The target was a nucleotide-binding protein from Bordetella.

Target sequence: MSARDPNCPLCQTDGGELIWQGAHLRVIDAQDPDYPGFTRIIWTAHLPEMTSLSTRGRDLLMRAVYAVEQAQHDILQPDKINLAALGNMVPHLHWHIIPRWREDRHFPGAVWAAPRFATGQEPADFLARRAALASRRQRYHDRLIENMNALLWH

Starting binder sequence: PAVLTDEEYHRLYNKMLRGELATPDALRAAIRKLRSSMRAGGDTDRVRRMARILERFLERLEEEERRR

All structures and outcomes here were computed from predictions of the binding interface, not measured.

## Asn14 to Lys, Arg49 to Ala, Ile53 to Asn

At a glance, replacing binder Asn14 with Lys, Arg49 with Ala and Ile53 with Asn seemed to hurt predicted binding badly. Asn14, on helix 1, had hydrogen-bonded to the target's Asp32, Arg40 and Ala30 backbone. On helix 3, Arg49 had formed a salt bridge with target Asp14, and Ile53 had rested against target Pro9. The mutant could not be placed reliably, and no single replacement could be blamed. The starting design remained the template.

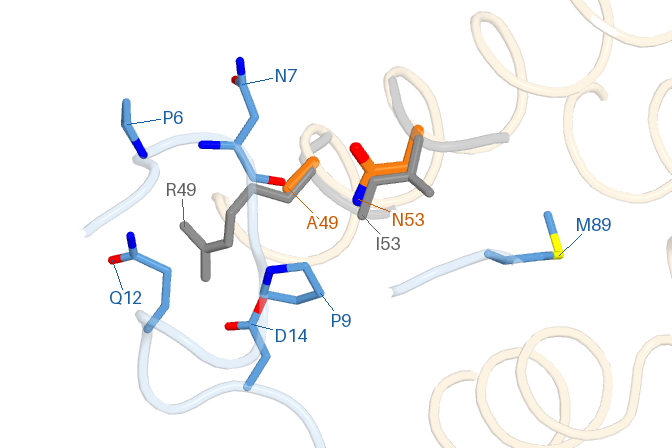
Ile53 to Asn and Arg49 to Ala, overlaid on the earlier pose, with old side chains gray, new ones orange and target residues, including Pro9, Gln12 and Asp14, blue. The close-ups each come from a single predicted structure, whose polar contacts are dashed; the description keeps to bonds found in a majority of the models.

## Arg18 to Ser

Arg18 to Ser read as a non-event for predicted binding. This helix 1 arginine had paired with target Asp32 and lain against Phe38 and Val111, whereas serine only grazed target Leu86 and Trp112. The long side chain apparently added little overall. The template was unchanged.

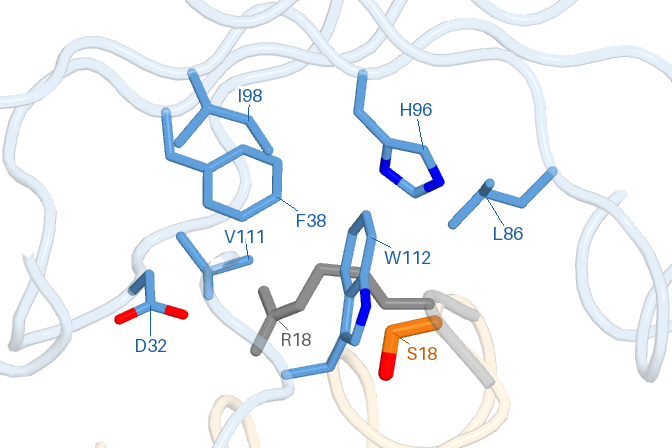
Arg18 to Ser, with target Asp32, Phe38, Val111 and Trp112.

## Arg11 to Gln

The Arg11 to Gln mutant was predicted to bind on par with the template and was not kept. Helix 1 lost a salt bridge to target Asp34, but also shed a positive charge near target Arg105 and Arg130. The lost attraction and relieved repulsion may have cancelled.

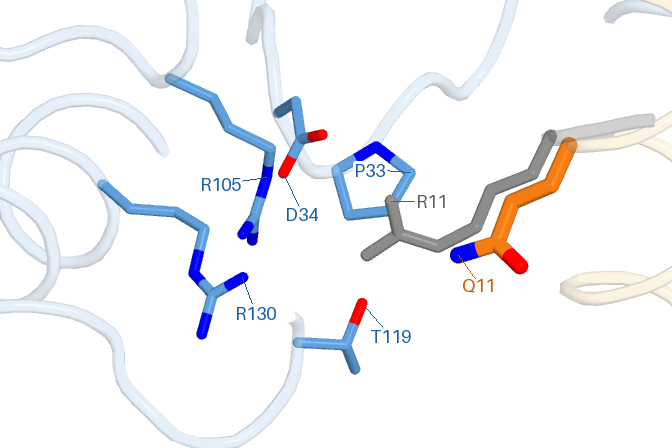
Arg11 to Gln, with target Pro33, Asp34, Arg105 and Arg130.

## Tyr13 to Phe, Leu17 to Met

Binding was modelled for Tyr13 to Phe with Leu17 to Met, both on helix 1, and the result was a gain over the template. Without its hydroxyl, residue 13 still touched target Gly15 but no longer Pro9 or Asp14. Met17 retained leucine's contacts with target Arg40 and Val90 and added Leu10 and His94. Its longer, flexible chain may have fitted better, although neither replacement was tested alone. This mutant became the template.

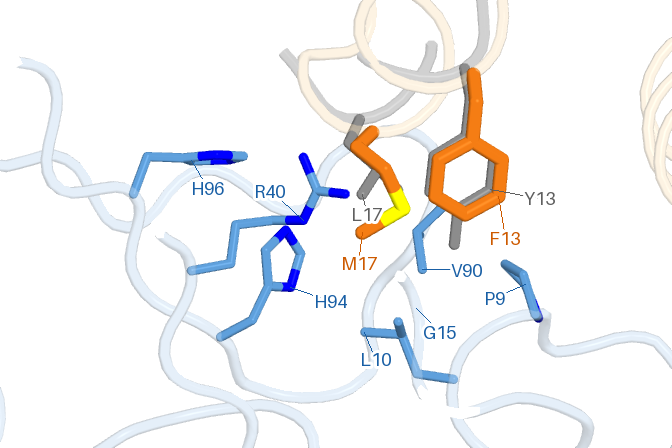
Leu17 to Met and Tyr13 to Phe, with target Leu10, Gly15, Val90 and His94.

## Arg11 to His, Phe13 to Gln, Glu20 to Leu

On a quick look, Arg11 to His, Phe13 to Gln and Glu20 to Leu seemed to weaken predicted binding greatly. His11 had no stable partner, Gln13 hydrogen-bonded to target Asp14, and Leu20 stayed against target Trp112. Elsewhere, binder Asn14 lost its hydrogen bond to target Asp32. The new polar contacts apparently did not offset the losses, and the template stood.

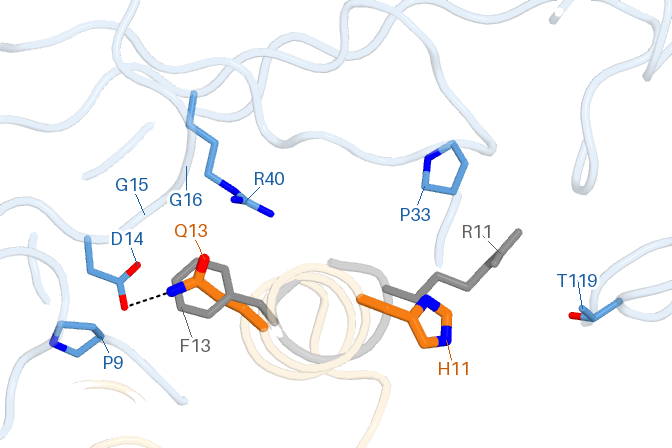
Phe13 to Gln and Arg11 to His, with target Asp14, Gly15 and Pro33.

## Met17 to Asn, Arg18 to Tyr

Met17 to Asn with Arg18 to Tyr amounted to a large predicted loss for binding. Tyr18 hydrogen-bonded to target Asp32 and nestled among Phe38, His96, Val111 and Trp112. Asn17 hydrogen-bonded to target His94 but gave up methionine's packing, including that against target Leu10 and Val90. A short polar residue plausibly suited that greasy patch poorly, though the tyrosine could also have contributed. Neither was kept.

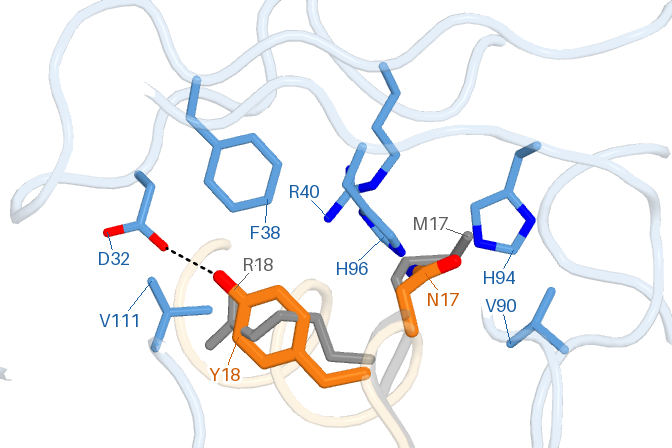
Arg18 to Tyr and Met17 to Asn, with target Asp32, Phe38, Val90 and His94.

## Glu20 to Gln

For Glu20 to Gln, expected affinity was about level with the template, which was retained. Both versions of this binder loop residue leaned on target Trp112, suggesting that the contact did not depend on charge.

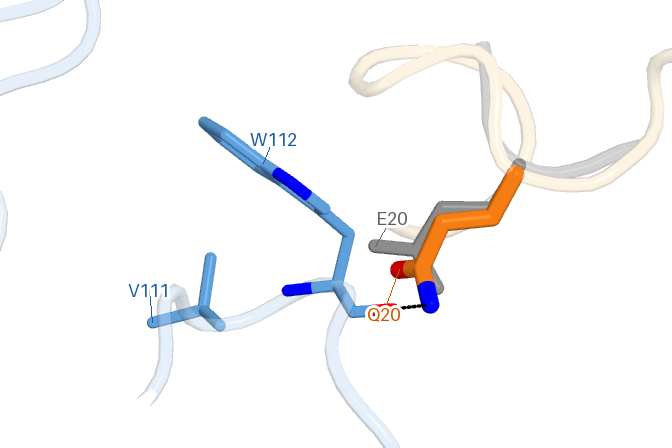
Glu20 to Gln, with target Val111 and Trp112.

## Phe13 to Trp, Arg18 to Glu, Arg49 to Lys

When binding was computed for Phe13 to Trp, Arg18 to Glu and Arg49 to Lys, it improved on the template. Trp13 reached target Pro9 and hydrogen-bonded to the Gly15 backbone, which phenylalanine's ring could not do. Glu18 formed a salt bridge with target Arg40 but sat near the like-charged Asp32, while Lys49 only brushed target Gln12 and Thr13. The indole and the new charge pair were both plausible contributors. All three replacements entered the template.

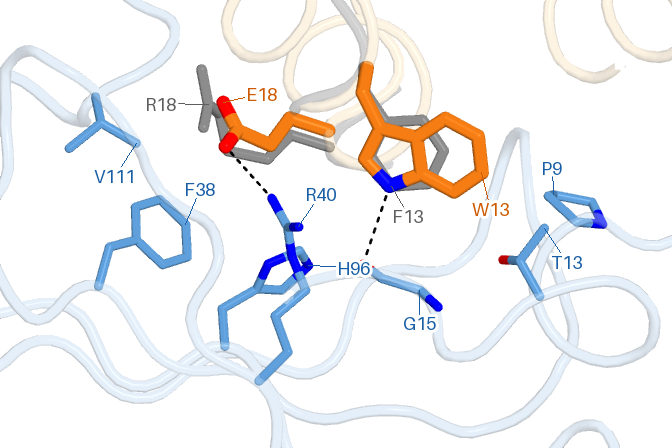
Arg18 to Glu and Phe13 to Trp, with target Pro9, Gly15, Phe38 and Arg40.

## Arg11 to Gln, Asn14 to Ala, Ile53 to Asp

In brief, Arg11 to Gln, Asn14 to Ala and Ile53 to Asp appeared very damaging to predicted binding. No dependable pose emerged. Gln11 had been tolerated earlier, so suspicion fell on the others: alanine could not make Asn14's side-chain hydrogen bonds, and aspartate put a charge where Ile53 had met target Pro9. The template was unchanged.

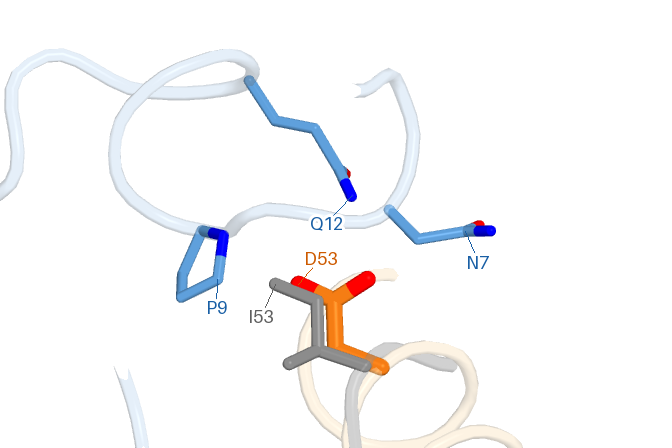
Ile53 to Asp, overlaid on the earlier pose, with target Asn7, Pro9 and Gln12.

## Glu18 to Gly

Glu18 to Gly came across as neutral for predicted binding and was not adopted. Glycine gave up the attraction to target Arg40 and the contact with Phe38, but escaped repulsion from target Asp32. As with serine earlier, the side chain at binder position 18 seemed largely dispensable.

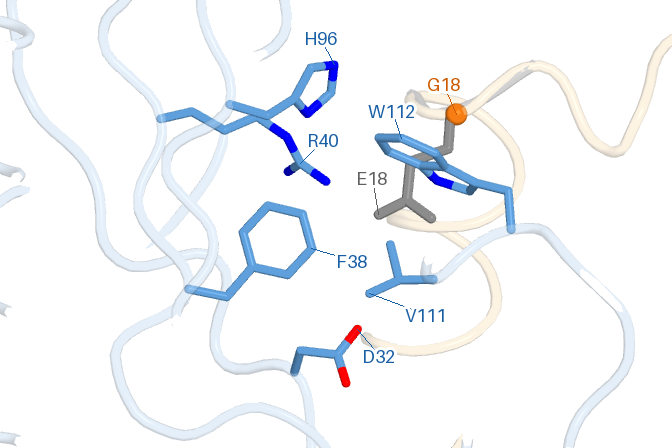
Glu18 to Gly, with target Asp32, Phe38 and Arg40.

## Glu7 to Ala, Arg32 to Glu

With Glu7 to Ala and Arg32 to Glu, the binder was expected to hold about as tightly as the template. Alanine on helix 1 was enough to maintain contact with target Pro33, and binder residue 32, on helix 2, had no lasting target contact in either form. Neither replacement was carried forward.

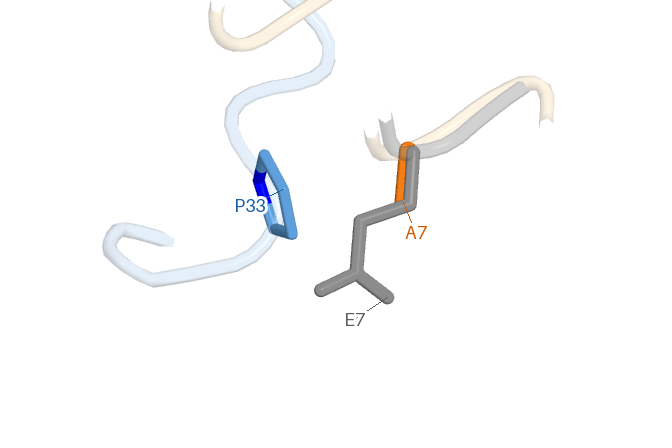
Glu7 to Ala, with target Pro33.

## Glu7 to Ile, Ile53 to Leu

Binding was modelled for Glu7 to Ile with Ile53 to Leu, and it fell far below the template's. The binder took a different pose: residue 7 left target Pro33 for Phe38, His96, Val111 and Trp112, and residue 53 came away from target Pro9 and Gln12. The new hydrophobic residue at position 7 may have favored a competing arrangement, or leucine may have fitted the original poorly. The template stood.

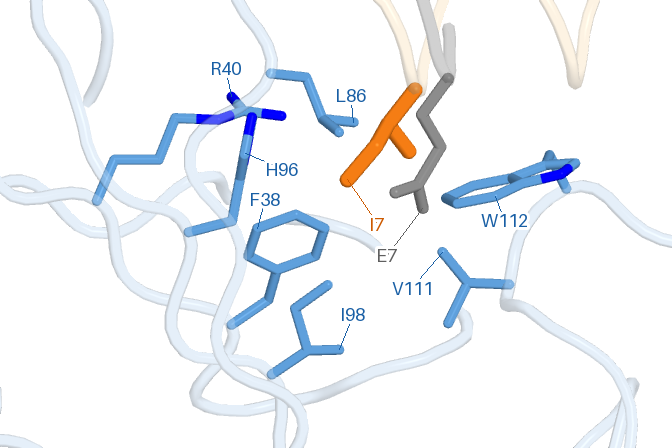
Glu7 to Ile, with the old binder overlaid on the new pose near target Phe38, His96, Val111 and Trp112.

## Arg11 to Phe

At first sight, Arg11 to Phe seemed to hurt predicted binding. Phenylalanine kept neither the packing against target Pro33 nor the salt bridge to Asp34, and binder Asn14 lost its hydrogen bond to target Asp32. Since glutamine had dropped the salt bridge harmlessly in the starting design, the disturbance at Asn14 was the likelier cause. The mutant was set aside.

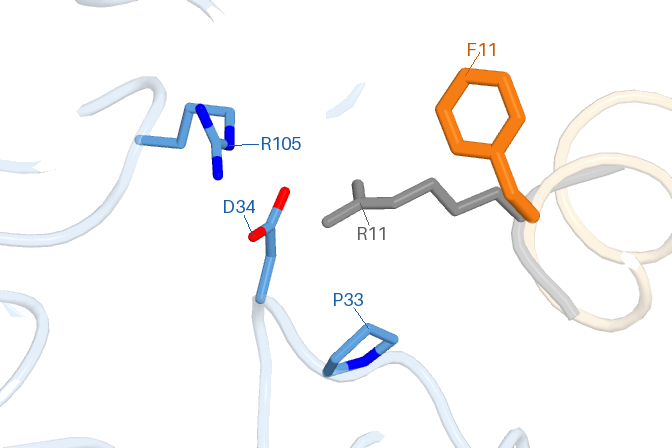
Arg11 to Phe, with target Pro33, Asp34 and Arg105.

## Met17 to Leu, Glu18 to Arg

Met17 to Leu with Glu18 to Arg, both returns to starting residues, counted as a predicted loss for binding. Leucine fell short of target His94. Arginine regained its salt bridge to target Asp32 but brought positive charge close to target Arg40. Either change could have been responsible, and the template kept Met17 and Glu18.

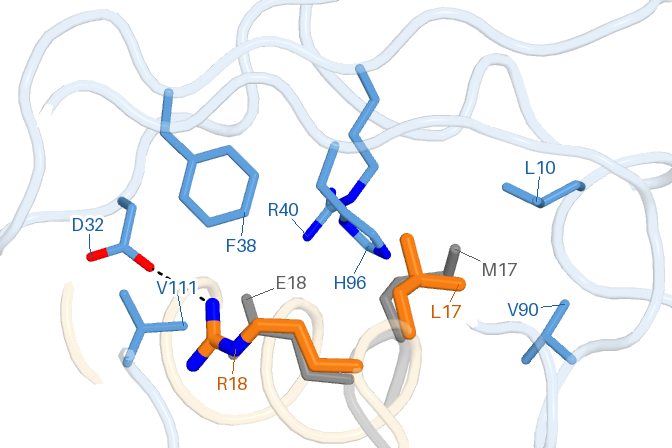
Met17 to Leu and Glu18 to Arg, with target Leu10, Asp32, Arg40 and Val90.

## Glu7 to Leu, Phe57 to Leu, Arg60 to Lys

The mutant combining Glu7 to Leu, Phe57 to Leu and Arg60 to Lys was predicted to bind far more loosely than the template. Leu7 still met target Pro33, Leu57 still met target Met89, and residue 60 lost only glancing contacts. The damage may have been indirect, since binder Arg11 lost its salt bridge to target Asp34, and binder Asn14 its hydrogen bond to target Asp32. None was kept.

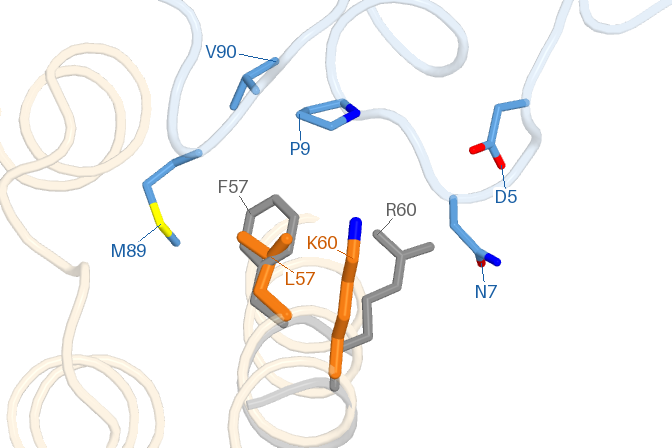
Phe57 to Leu and Arg60 to Lys, with target Asp5, Asn7, Pro9 and Met89.

## Arg56 to His

Binding was computed for Arg56 to His, on helix 3, and came out ahead of the template. Both side chains lay against target Asn7, so the local contact did not explain the gain. A turn along the helix, binder Arg60 acquired a hydrogen bond to the backbone of target Met89, perhaps helped by a smaller, less charged neighbor. This mutant became the template.

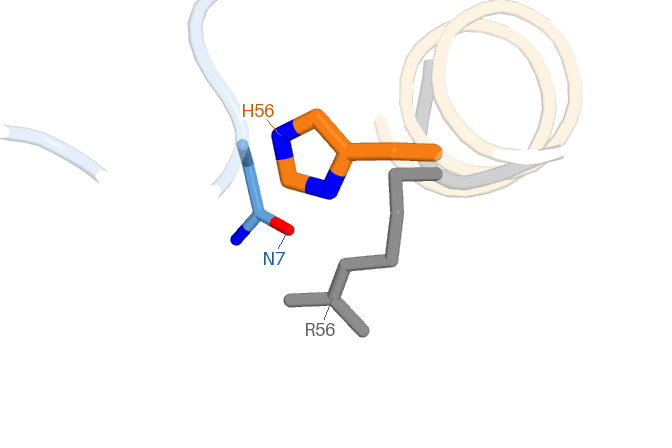
Arg56 to His, with target Asn7.

## Phe57 to Asp

In short, Phe57 to Asp appeared to cut predicted binding sharply. The helix 3 ring had covered target Pro9, Met89 and Val90, whereas aspartate made no stable contact, and binder Arg60 lost its hydrogen bond to target Met89. A small charged group was probably a poor match for this nonpolar surface. The template was retained.

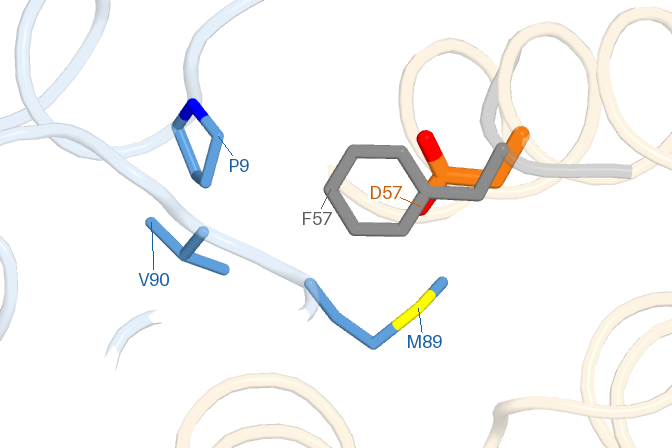
Phe57 to Asp, with target Pro9, Met89 and Val90.

## What the predictions favored

The best design was the Arg56 to His mutant, which also carried Trp13, Met17, Glu18 and Lys49. Its interface was modelled with confidence, and its predicted binding was far better than the starting design's.

Final binder sequence: PAVLTDEEYHRLWNKMMEGELATPDALRAAIRKLRSSMRAGGDTDRVRKMARILEHFLERLEEEERRR

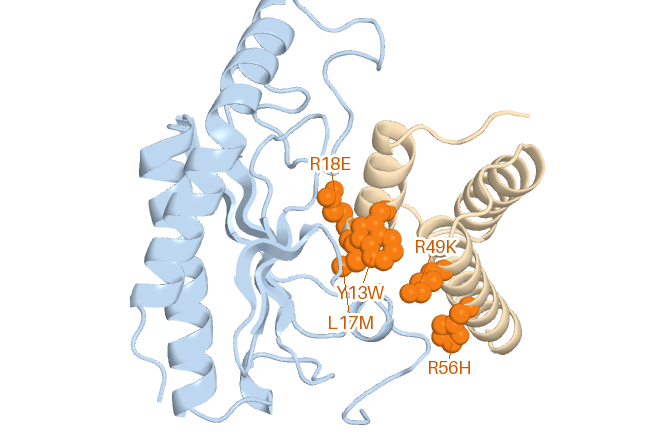
The whole final complex, with the target pale blue, the binder pale orange and side chains that differ from the start as orange spheres.

On binder helix 1, the predictions favored Asn14 for hydrogen bonds to target Ala30, Asp32 and Arg40, tryptophan at 13 against target Pro9 and Gly15, and a flexible nonpolar methionine at 17, although these positions were only changed alongside others. On helix 3, they favored histidine over arginine at 56 and a large hydrophobic side chain such as phenylalanine at 57, probably supported by Ile53 and Arg60. Binder positions 18 and 20 were more forgiving.

The predictions argued against an acid at binder position 57, phenylalanine at 11, and changes that disturbed Asn14's hydrogen bonds. Less certainly, they disfavored polar residues at 17 or 53 and bulky hydrophobic ones at 7.